Client: The target is the cell shape determination protein CcmA from Planococcaceae, possibly just one domain of it.

Target sequence: MKEIEGKIEDNIEIEEDTVLRGMIVGDVQVIGSAEFILSGMVVGDITLYENTNVYIRGTVSGDVINKGGSLEVYGVIDGKLIKEQGTNLIDKDAIIER

Starting binder: DEKKEAKKELFKKLFDLAEEYIEEGVDVEEAIPKLIETFKEFVKKNGPTKAQFIAFFKLLQETFGPEVDFDPEELWKLIKEEIKEQ

Modelled complex:
Amino acid sequence: MKEIEGKIEDNIEIEEDTVLRGMIVGDVQVIGSAEFILSGMVVGDITLYENTNVYIRGTVSGDVINKGGSLEVYGVIDGKLIKEQGTNLIDKDAIIER
Amino acid sequence: DEKKEAKKELFKKLFDLAEEYIEEGVDVEEAIPKLIETFKEFVKKNGPTKAQFIAFFKLLQETFGPEVDFDPEELWKLIKEEIKEQ
């Protein structure tokens, strides 16, 4: 599993199993069959697609758009959770501000 | 959209300032209040950002100085109180 620490100022496509412990300032697309574990922060939007798995343990400053993947939220989404397709598990302690 | 861009600019600025303070050898006790002032200006214009505040300062602790002895939750309480007094 790939681990990302530190800061990335860019829009990122996650195509392989990844843990983010740092910060991405930009939008994130989760594609392929990737598993994305967010422990740090994304300052931007996250979009996930079919056959992907996303675990939000840290924070997202924008929206999370589920277009067909498996989403589990344990941390904080500052924007909206947009449920187009896929599955969504919202933990009892998770916070979705909008 | 403007709020999203404002958040991106805020955190770019904060991370860049933190890196500058580290490079200049600025003491953590001096750097933290300066970073907090930047957050206060943003919160006044754009509203609460508690989760992002906590996440950023936790990241700062892990990235630049794991021996740093401050509590992001307590810092946020102080900022919230200061903003309410205005």
């Amino acid at each position: 599993m790939k681990e990302i620490e530190g800061k990335i100022e860019d829009n990122i496509e996650i195509e392989e199993d990844t843990v983010l412990r740092g910060m991405i300032v930009g939008d994130v697309q989760v594609i392929g069959s990737a598993e994305f574990i967010l422990s740090g922060m994304v300052v931007g939007d996250i979009t996930l697609y079919e056959n992907t798995n996303v675990y939000i343990r840290g924070t997202v400053s924008g929206d999370v758009i589920n277009k067909g993947g498996s989403l589990e939220v344990y941390g904080v989404i500052d924007g909206k959770l947009i449920k187009e397709q896929g599955t969504n598990l919202i933990d009892k302690d998770a916070i979705i501000e909008r | 959209d403007e709020k999203k861009e404002a958040k991106k600019e805020l955190f770019k600025k904060l991370f860049d300032l933190a890196e500058e303070y580290i490079e200049e050898g600025v003491d953590v006790e001096e750097a933290i209040p300066k970073l907090i002032e930047t957050f206060k200006e943003f919160v006044k214009k754009n509203g609460p950002t508690k989760a992002q505040f906590i996440a950023f300062f936790k990241l700062l602790q892990e990235t630049f100085g794991p021996e740093v002895d401050f509590d992001p939750e307590e810092l946020w309480k102080l900022i919230k109180e200061e903003i309410k007094e205005q």

Consultant: Every structure and outcome here is a computed prediction, with no lab measurement behind it.

Client: The binder's Phe15, in helix 1, rests on the target's Lys7 and Met23. Where does Phe15 to Lys land relative to the starting design?

Consultant: Far below it, with no reliable binding pose predicted. Lysine probably gives up useful ring packing while bringing positive charge near the target's Lys7.

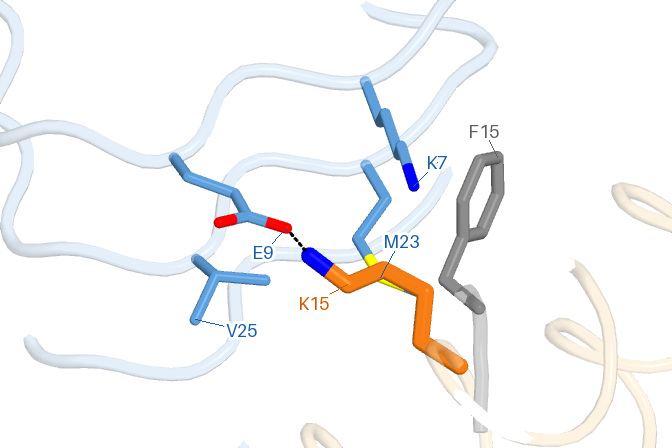
Phe15 to Lys, with the old side chain gray, the new one orange, and target Lys7, Glu9, Met23 and Val25 blue. Here and below, any dashes link polar atoms that lie close in one sampled model; the text follows the consensus of the predictions, so the two can differ.

Client: Imagine Lys12 to Arg, Thr49 to Ser and Gln52 to Phe together. Lys12 lies against target Glu9 and Val25, loop residue Thr49 grazes target Asp78, and Gln52 in helix 3 touches target Ser61. How would affinity compare?

Consultant: It is predicted to be lower, and the binder's placement becomes uncertain. Phenylalanine may fit poorly at 52, but this variant cannot separate the mutations.

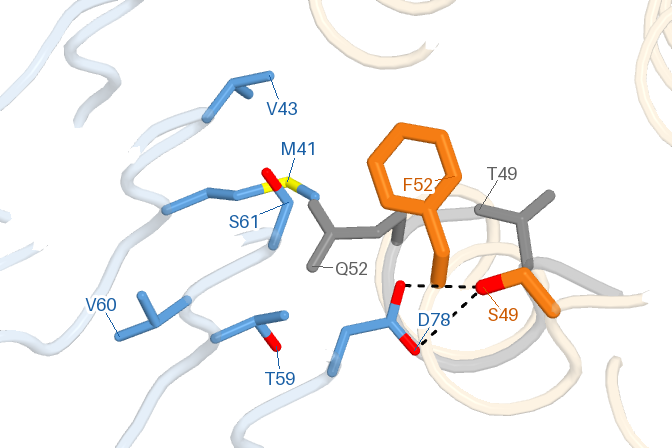
Gln52 to Phe and Thr49 to Ser, near target Thr59, Ser61 and Asp78.

Client: What does Lys12 to Arg do alone, at that contact with target Glu9 and Val25?

Consultant: It leaves predicted affinity about the same. Arginine keeps the packing and adds a salt bridge to Glu9, perhaps worth little because water competes for surface charges. We keep lysine.

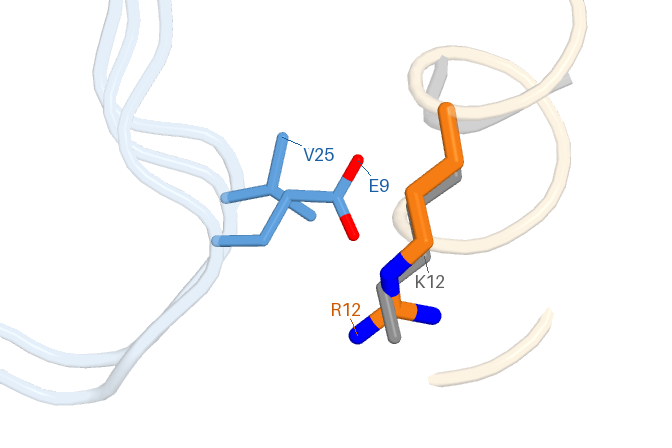
Lys12 to Arg, beside target Glu9 and Val25.

Client: The binder's Glu62, in helix 3, has no stable contact with the target. Where does Glu62 to Ile land?

Consultant: On par in the predictions, so it is not adopted. Isoleucine finds no lasting partner either, which likely explains the indifference.

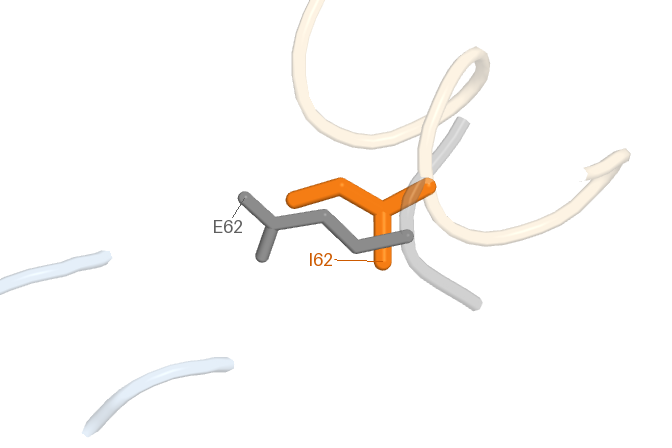
Glu62 to Ile, with no target residue near enough to show.

Client: Lys58, on the same helix, also lacks a steady partner. How would a version with Lys58 to Gln compare?

Consultant: Comparable affinity is expected. Glutamine makes no consistent contact, so the charge seems dispensable in this pose. The starting design stays.

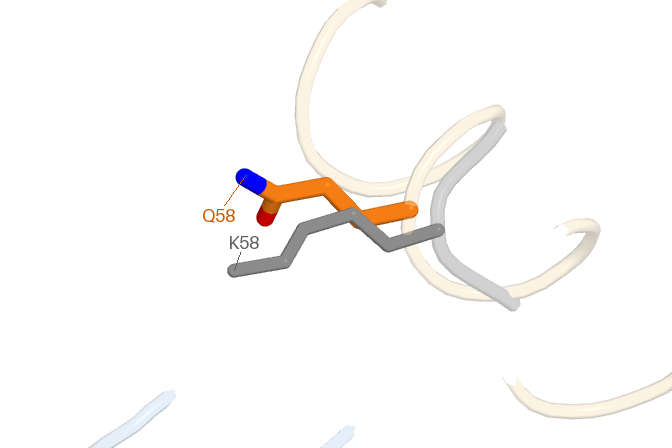
Lys58 to Gln, with no target residue close enough to draw.

Client: What do Lys7 to Glu, Gln52 to Glu and Leu59 to Ala do together? The binder's Lys7 pairs with target Asp78 and hydrogen bonds to the backbone of Ser61. Gln52 also touches Ser61, and Leu59 covers target Gly22 and Met23.

Consultant: They sharply reduce predicted affinity, leaving no convincing pose. Asp78 may repel the new acids, and alanine offers less hydrophobic surface, but the blame cannot be divided.

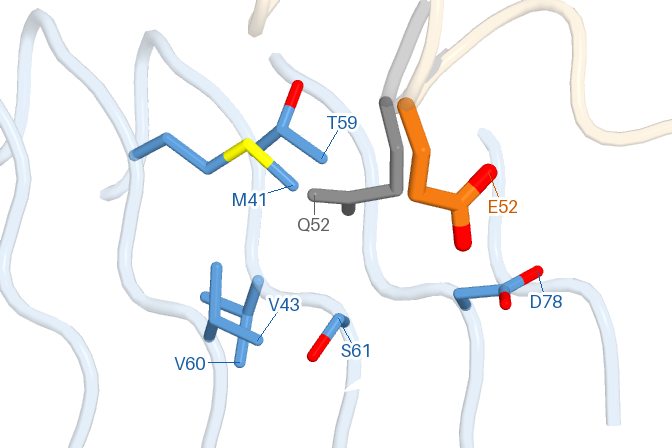
Gln52 to Glu, near target Thr59, Ser61 and Asp78.

Client: The binder's Lys4 forms salt bridges with target Asp45 and Asp63. Where does Lys4 to Tyr land, combined with Gln52 to Thr at the contact with target Ser61?

Consultant: Below the best design so far, with no dependable pose computed. Tyrosine cannot replace the charge pairing, though the shorter, branched threonine could also contribute.

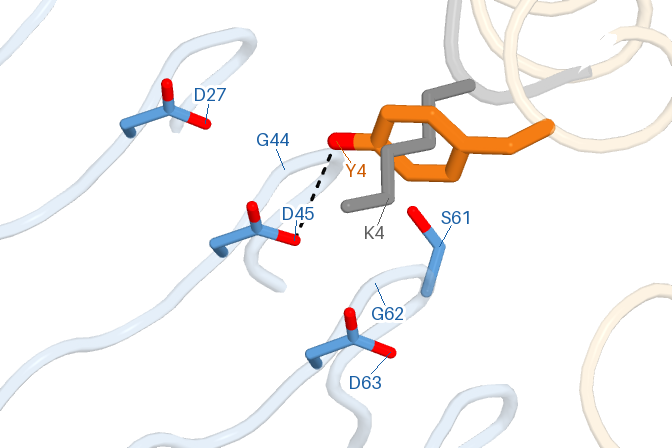
Lys4 to Tyr, near target Asp45 and Asp63.

Client: Imagine Lys4 to His, Lys8 to Thr and Gln52 to Lys. Lys4 and Gln52 have those same partners, while Lys8 lies across target Val25 and Val43 and pairs with Asp27. How would affinity compare?

Consultant: Much lower, by prediction, and the binder finds no settled position. Helix 1 plausibly needs these long, positive side chains to reach the target's aspartates, although the mutation at 52 clouds that inference.

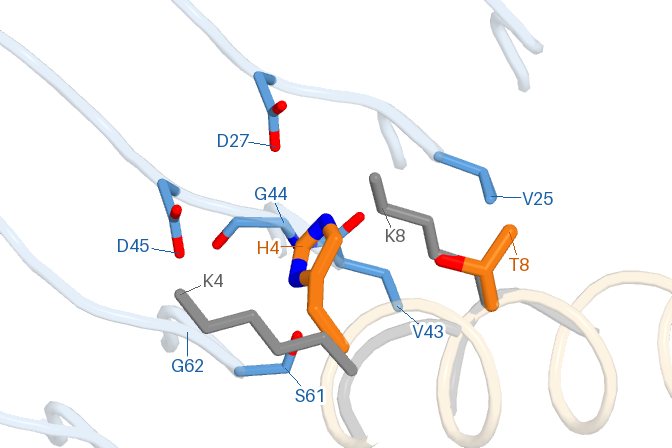
Lys8 to Thr and Lys4 to His, laid onto the earlier design's pose, near target Val25, Asp27, Val43 and Asp45.

Client: The binder's Lys3 sits near the like-charged target Arg98, and Ala51 touches target Val76. What do Lys3 to Arg and Ala51 to Gln do?

Consultant: Predicted affinity hardly moves, so neither is kept. Arg3 retains the like-charge encounter. Gln51 still touches Val76 and adds packing and a hydrogen bond with target Glu97, without evident benefit.

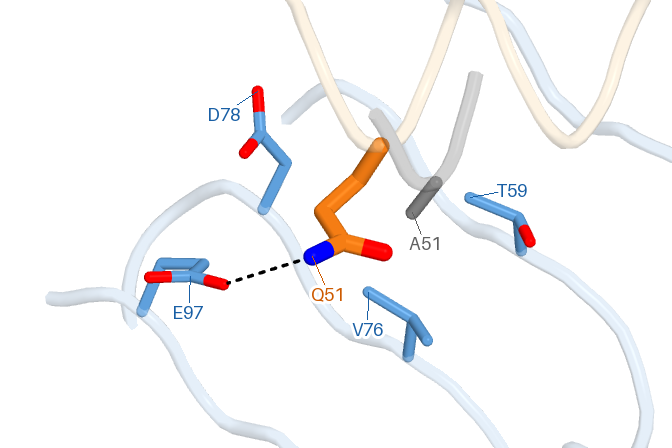
Ala51 to Gln, near target Val76 and Glu97.

Client: Where does Gln52 to Tyr land by itself, given the glutamine's contact with target Ser61?

Consultant: Below the best design so far, with no trustworthy pose predicted. This isolates position 52 and suggests that a large ring fits badly against these strands, consistent with the phenylalanine variant.

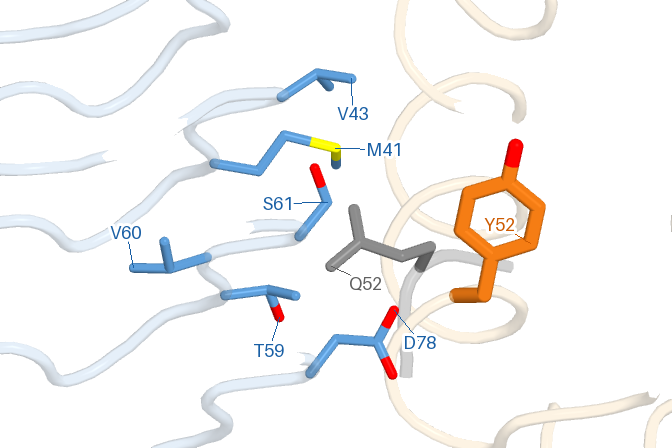
Gln52 to Tyr, near target Val43, Thr59, Ser61 and Asp78.

Client: Imagine Phe15 to Tyr, where the ring meets target Lys7 and Met23, plus Gln52 to Leu beside target Ser61. How would affinity compare?

Consultant: It is predicted to be much higher, making this the best design so far. Tyr15 keeps the ring's partners, and Leu52 packs against both Ser61 and target Asp78. The binder's Phe56 gains target Met23, while Ala51 leaves target Val76. Leucine may offer hydrophobic packing without a ring's bulk, but either mutation could drive the gain.

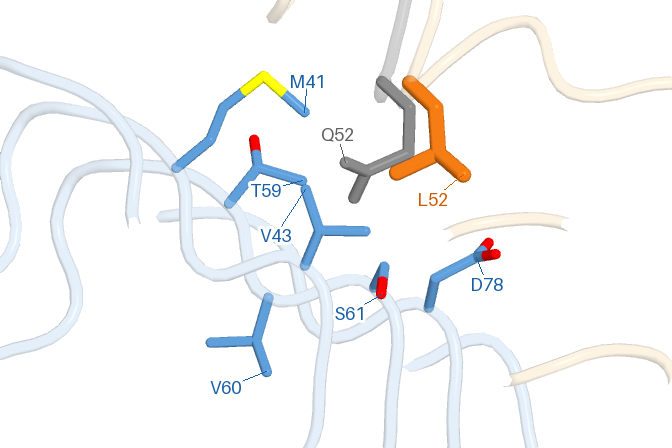
Gln52 to Leu, near target Thr59, Ser61 and Asp78.

Client: From that design, what do Lys12 to Ala and Leu59 to Arg do? Lys12 touches target Glu9 and Val25, and Leu59 touches target Gly22 and Met23.

Consultant: They reduce predicted affinity. Ala12 keeps its neighbors and makes a backbone hydrogen bond to target Lys7. Arg59 bonds to the backbone of target Arg21 and lies on Gly22 and Met41 instead of Met23. The binder's Phe11 also loses Met23, and Leu52 loses target Asp78. The new hydrogen bonds may not repay the lost packing.

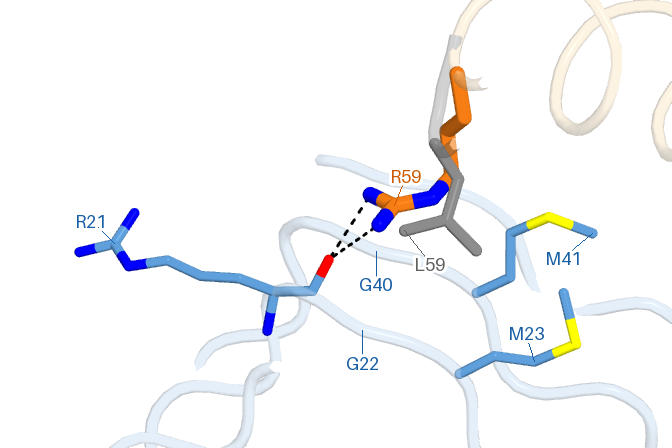
Leu59 to Arg, near target Arg21, Gly22, Met23 and Met41.

Client: Where does the combination of Lys12 to Arg, Glu62 to Ile and Thr63 to Val land? Lys12 still meets target Glu9 and Val25, while the other two have no regular partners.

Consultant: Above the best design so far in the predictions, so all three carry forward. Arg12 trades Val25 for a salt bridge with Glu9. Ile62 now reaches target Gly22, Gly40 and Met41, while Val63 makes no steady contact.

The binder's Lys7 and Tyr15 gain hydrogen bonds to the backbones of target Asp78 and Lys7, respectively, and Lys50 meets target Ile95. Lys8, Phe11 and Leu52 lose target Asp27, Met23 and Ser61, respectively. Arg12 and Ile62 are each neutral in the starting design, so the benefit may depend on the combination, the earlier mutations or Val63.

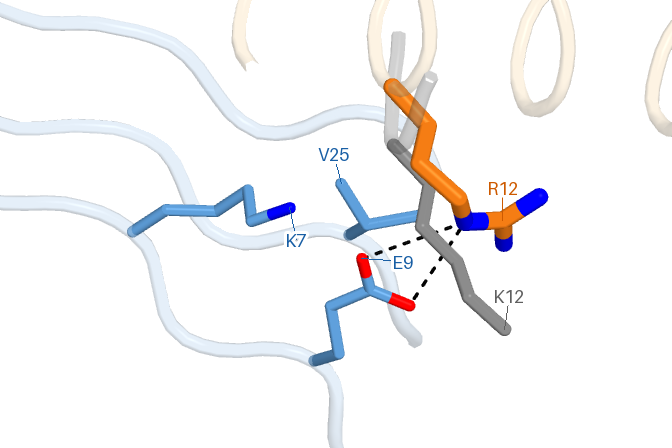
Lys12 to Arg, beside target Lys7, Glu9 and Val25.

Client: Imagine Lys7 to Glu with Arg12 to Phe. The binder's Lys7 holds target Asp78 by a salt bridge and a backbone hydrogen bond, and Arg12 pairs with target Glu9. How would affinity compare?

Consultant: Far lower affinity is expected. Glu7 puts negative charge beside Asp78, and Phe12 packs against target Lys7, Glu9 and Val25 without charge pairing. The binder's Lys8 and Glu19 gain salt bridges, but Lys50 and Ala55 lose packing. Repulsion at Asp78 is a plausible cause, though not an isolated one.

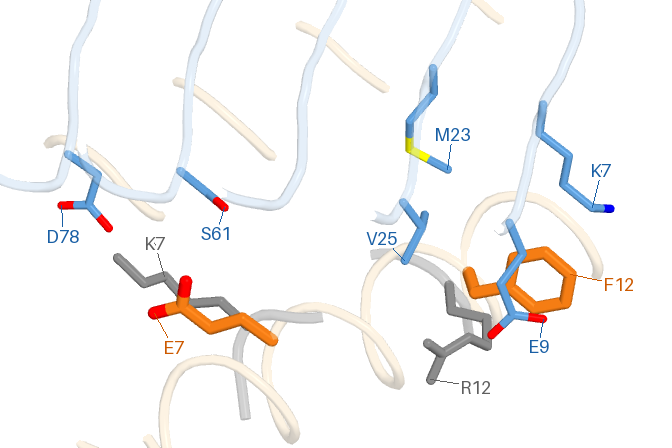
Arg12 to Phe and Lys7 to Glu, near target Glu9, Val25 and Asp78.

Client: What do Lys4 to Phe and Tyr15 to Pro do? Lys4 pairs with target Asp45 and Asp63. Tyr15 covers target Gly6, Lys7 and Met23 and bonds to that lysine's backbone.

Consultant: They greatly reduce predicted affinity. Phe4 moves onto target Gly62, Asp78, Gly79 and Arg98, and Pro15 retains only Met23. The binder's Lys8 leaves target Val25 and Val43, and its Lys7 loses the backbone bond to Asp78. Proline may distort helix 1, compounding the loss of the ring and the Lys4 salt bridges.

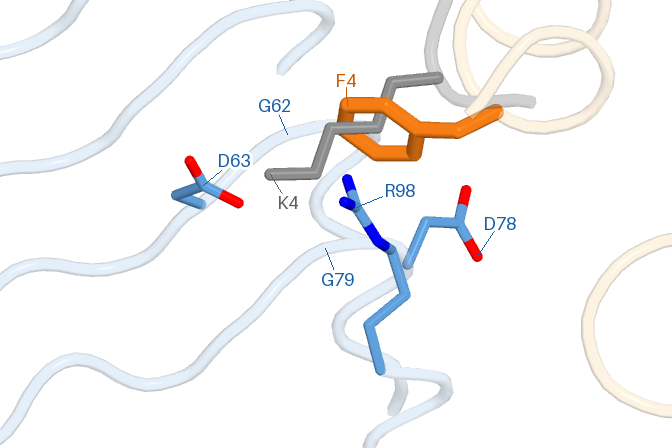
Lys4 to Phe, with the old binder laid onto the new pose, near target Asp63, Asp78 and Arg98.

Client: The binder's Ile54, in helix 3, rests on target Val76. Where does Ile54 to Met land?

Consultant: Above the best design so far in the predictions, and it is kept. Met54 touches the same valine, while Ala55 loses target Thr59. The contacts do not explain the gain, though an unbranched, flexible side chain may fit better.

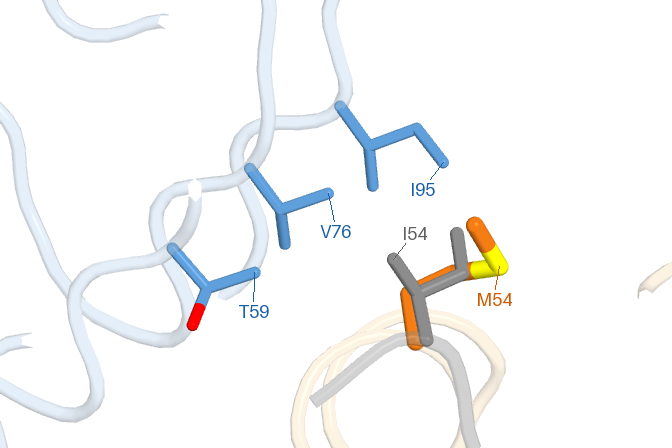
Ile54 to Met, near target Thr59, Val76 and Ile95.

Client: Ile83, in helix 4, has no persistent target contact. How would a version with Ile83 to Val compare?

Consultant: Predicted affinity is roughly unchanged. Valine also stays off the interface, the likely reason, and isoleucine remains.

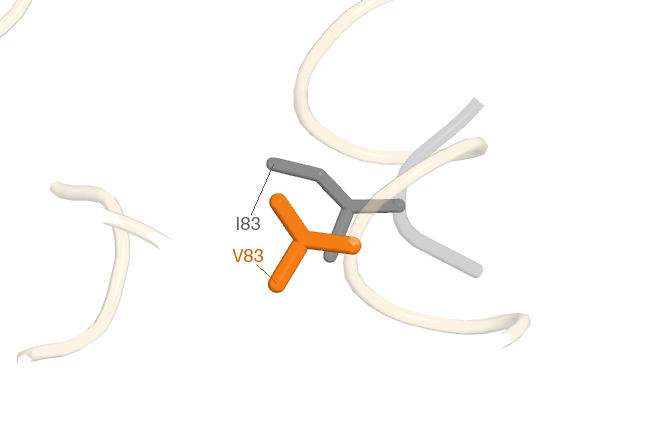
Ile83 to Val, with no target residue nearby to show.

Client: Which design is best overall?

Consultant: The one carrying Arg12, Tyr15, Leu52, Met54, Ile62 and Val63. It has a confidently modelled interface and is predicted to bind far better than the start.

Final sequence: DEKKEAKKELFRKLYDLAEEYIEEGVDVEEAIPKLIETFKEFVKKNGPTKALFMAFFKLLQIVFGPEVDFDPEELWKLIKEEIKEQ

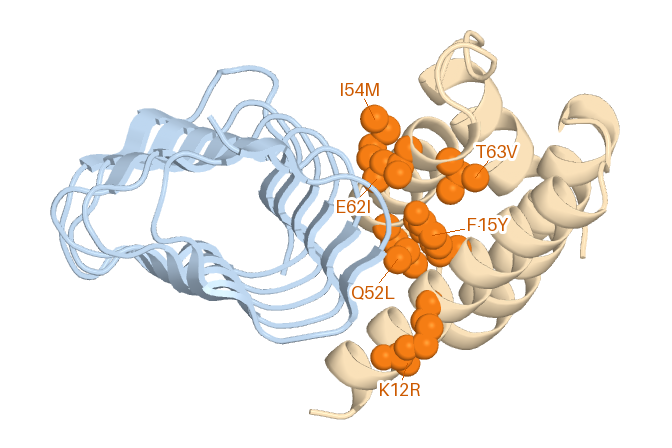
The whole final complex, with the target pale blue, the binder pale orange, and side chains that differ from the start as orange spheres.

Client: What does this target want from a binder?

Consultant: The predictions favor hydrophobic packing flanked by positive side chains that meet the target's acids. On helix 1, that means Lys4 for target Asp45 and Asp63, Lys7 for Asp78, and Arg or Lys at 12 for Glu9, while Asp16 pairs with target Lys7. Lys8 and Phe11 cover target Val25, Met41 and Val43, and an aromatic ring at 15 covers Met23.

On helix 3, they favor Met54 on target Val76, Leu59 on Met41, and Ile62 against Met41 and the loop glycines Gly22 and Gly40. Lys58 joins in the final model, bonding to the backbone of target Ser39. Leucine is the choice at 52, although it ends without a steady contact.

The predictions argue against lysine or proline at 15, large rings at 52, an acid at 7, and replacing Lys4 or Leu59. Of these, only lysine at 15 and tyrosine at 52 are tested alone, so the rest are more tentative.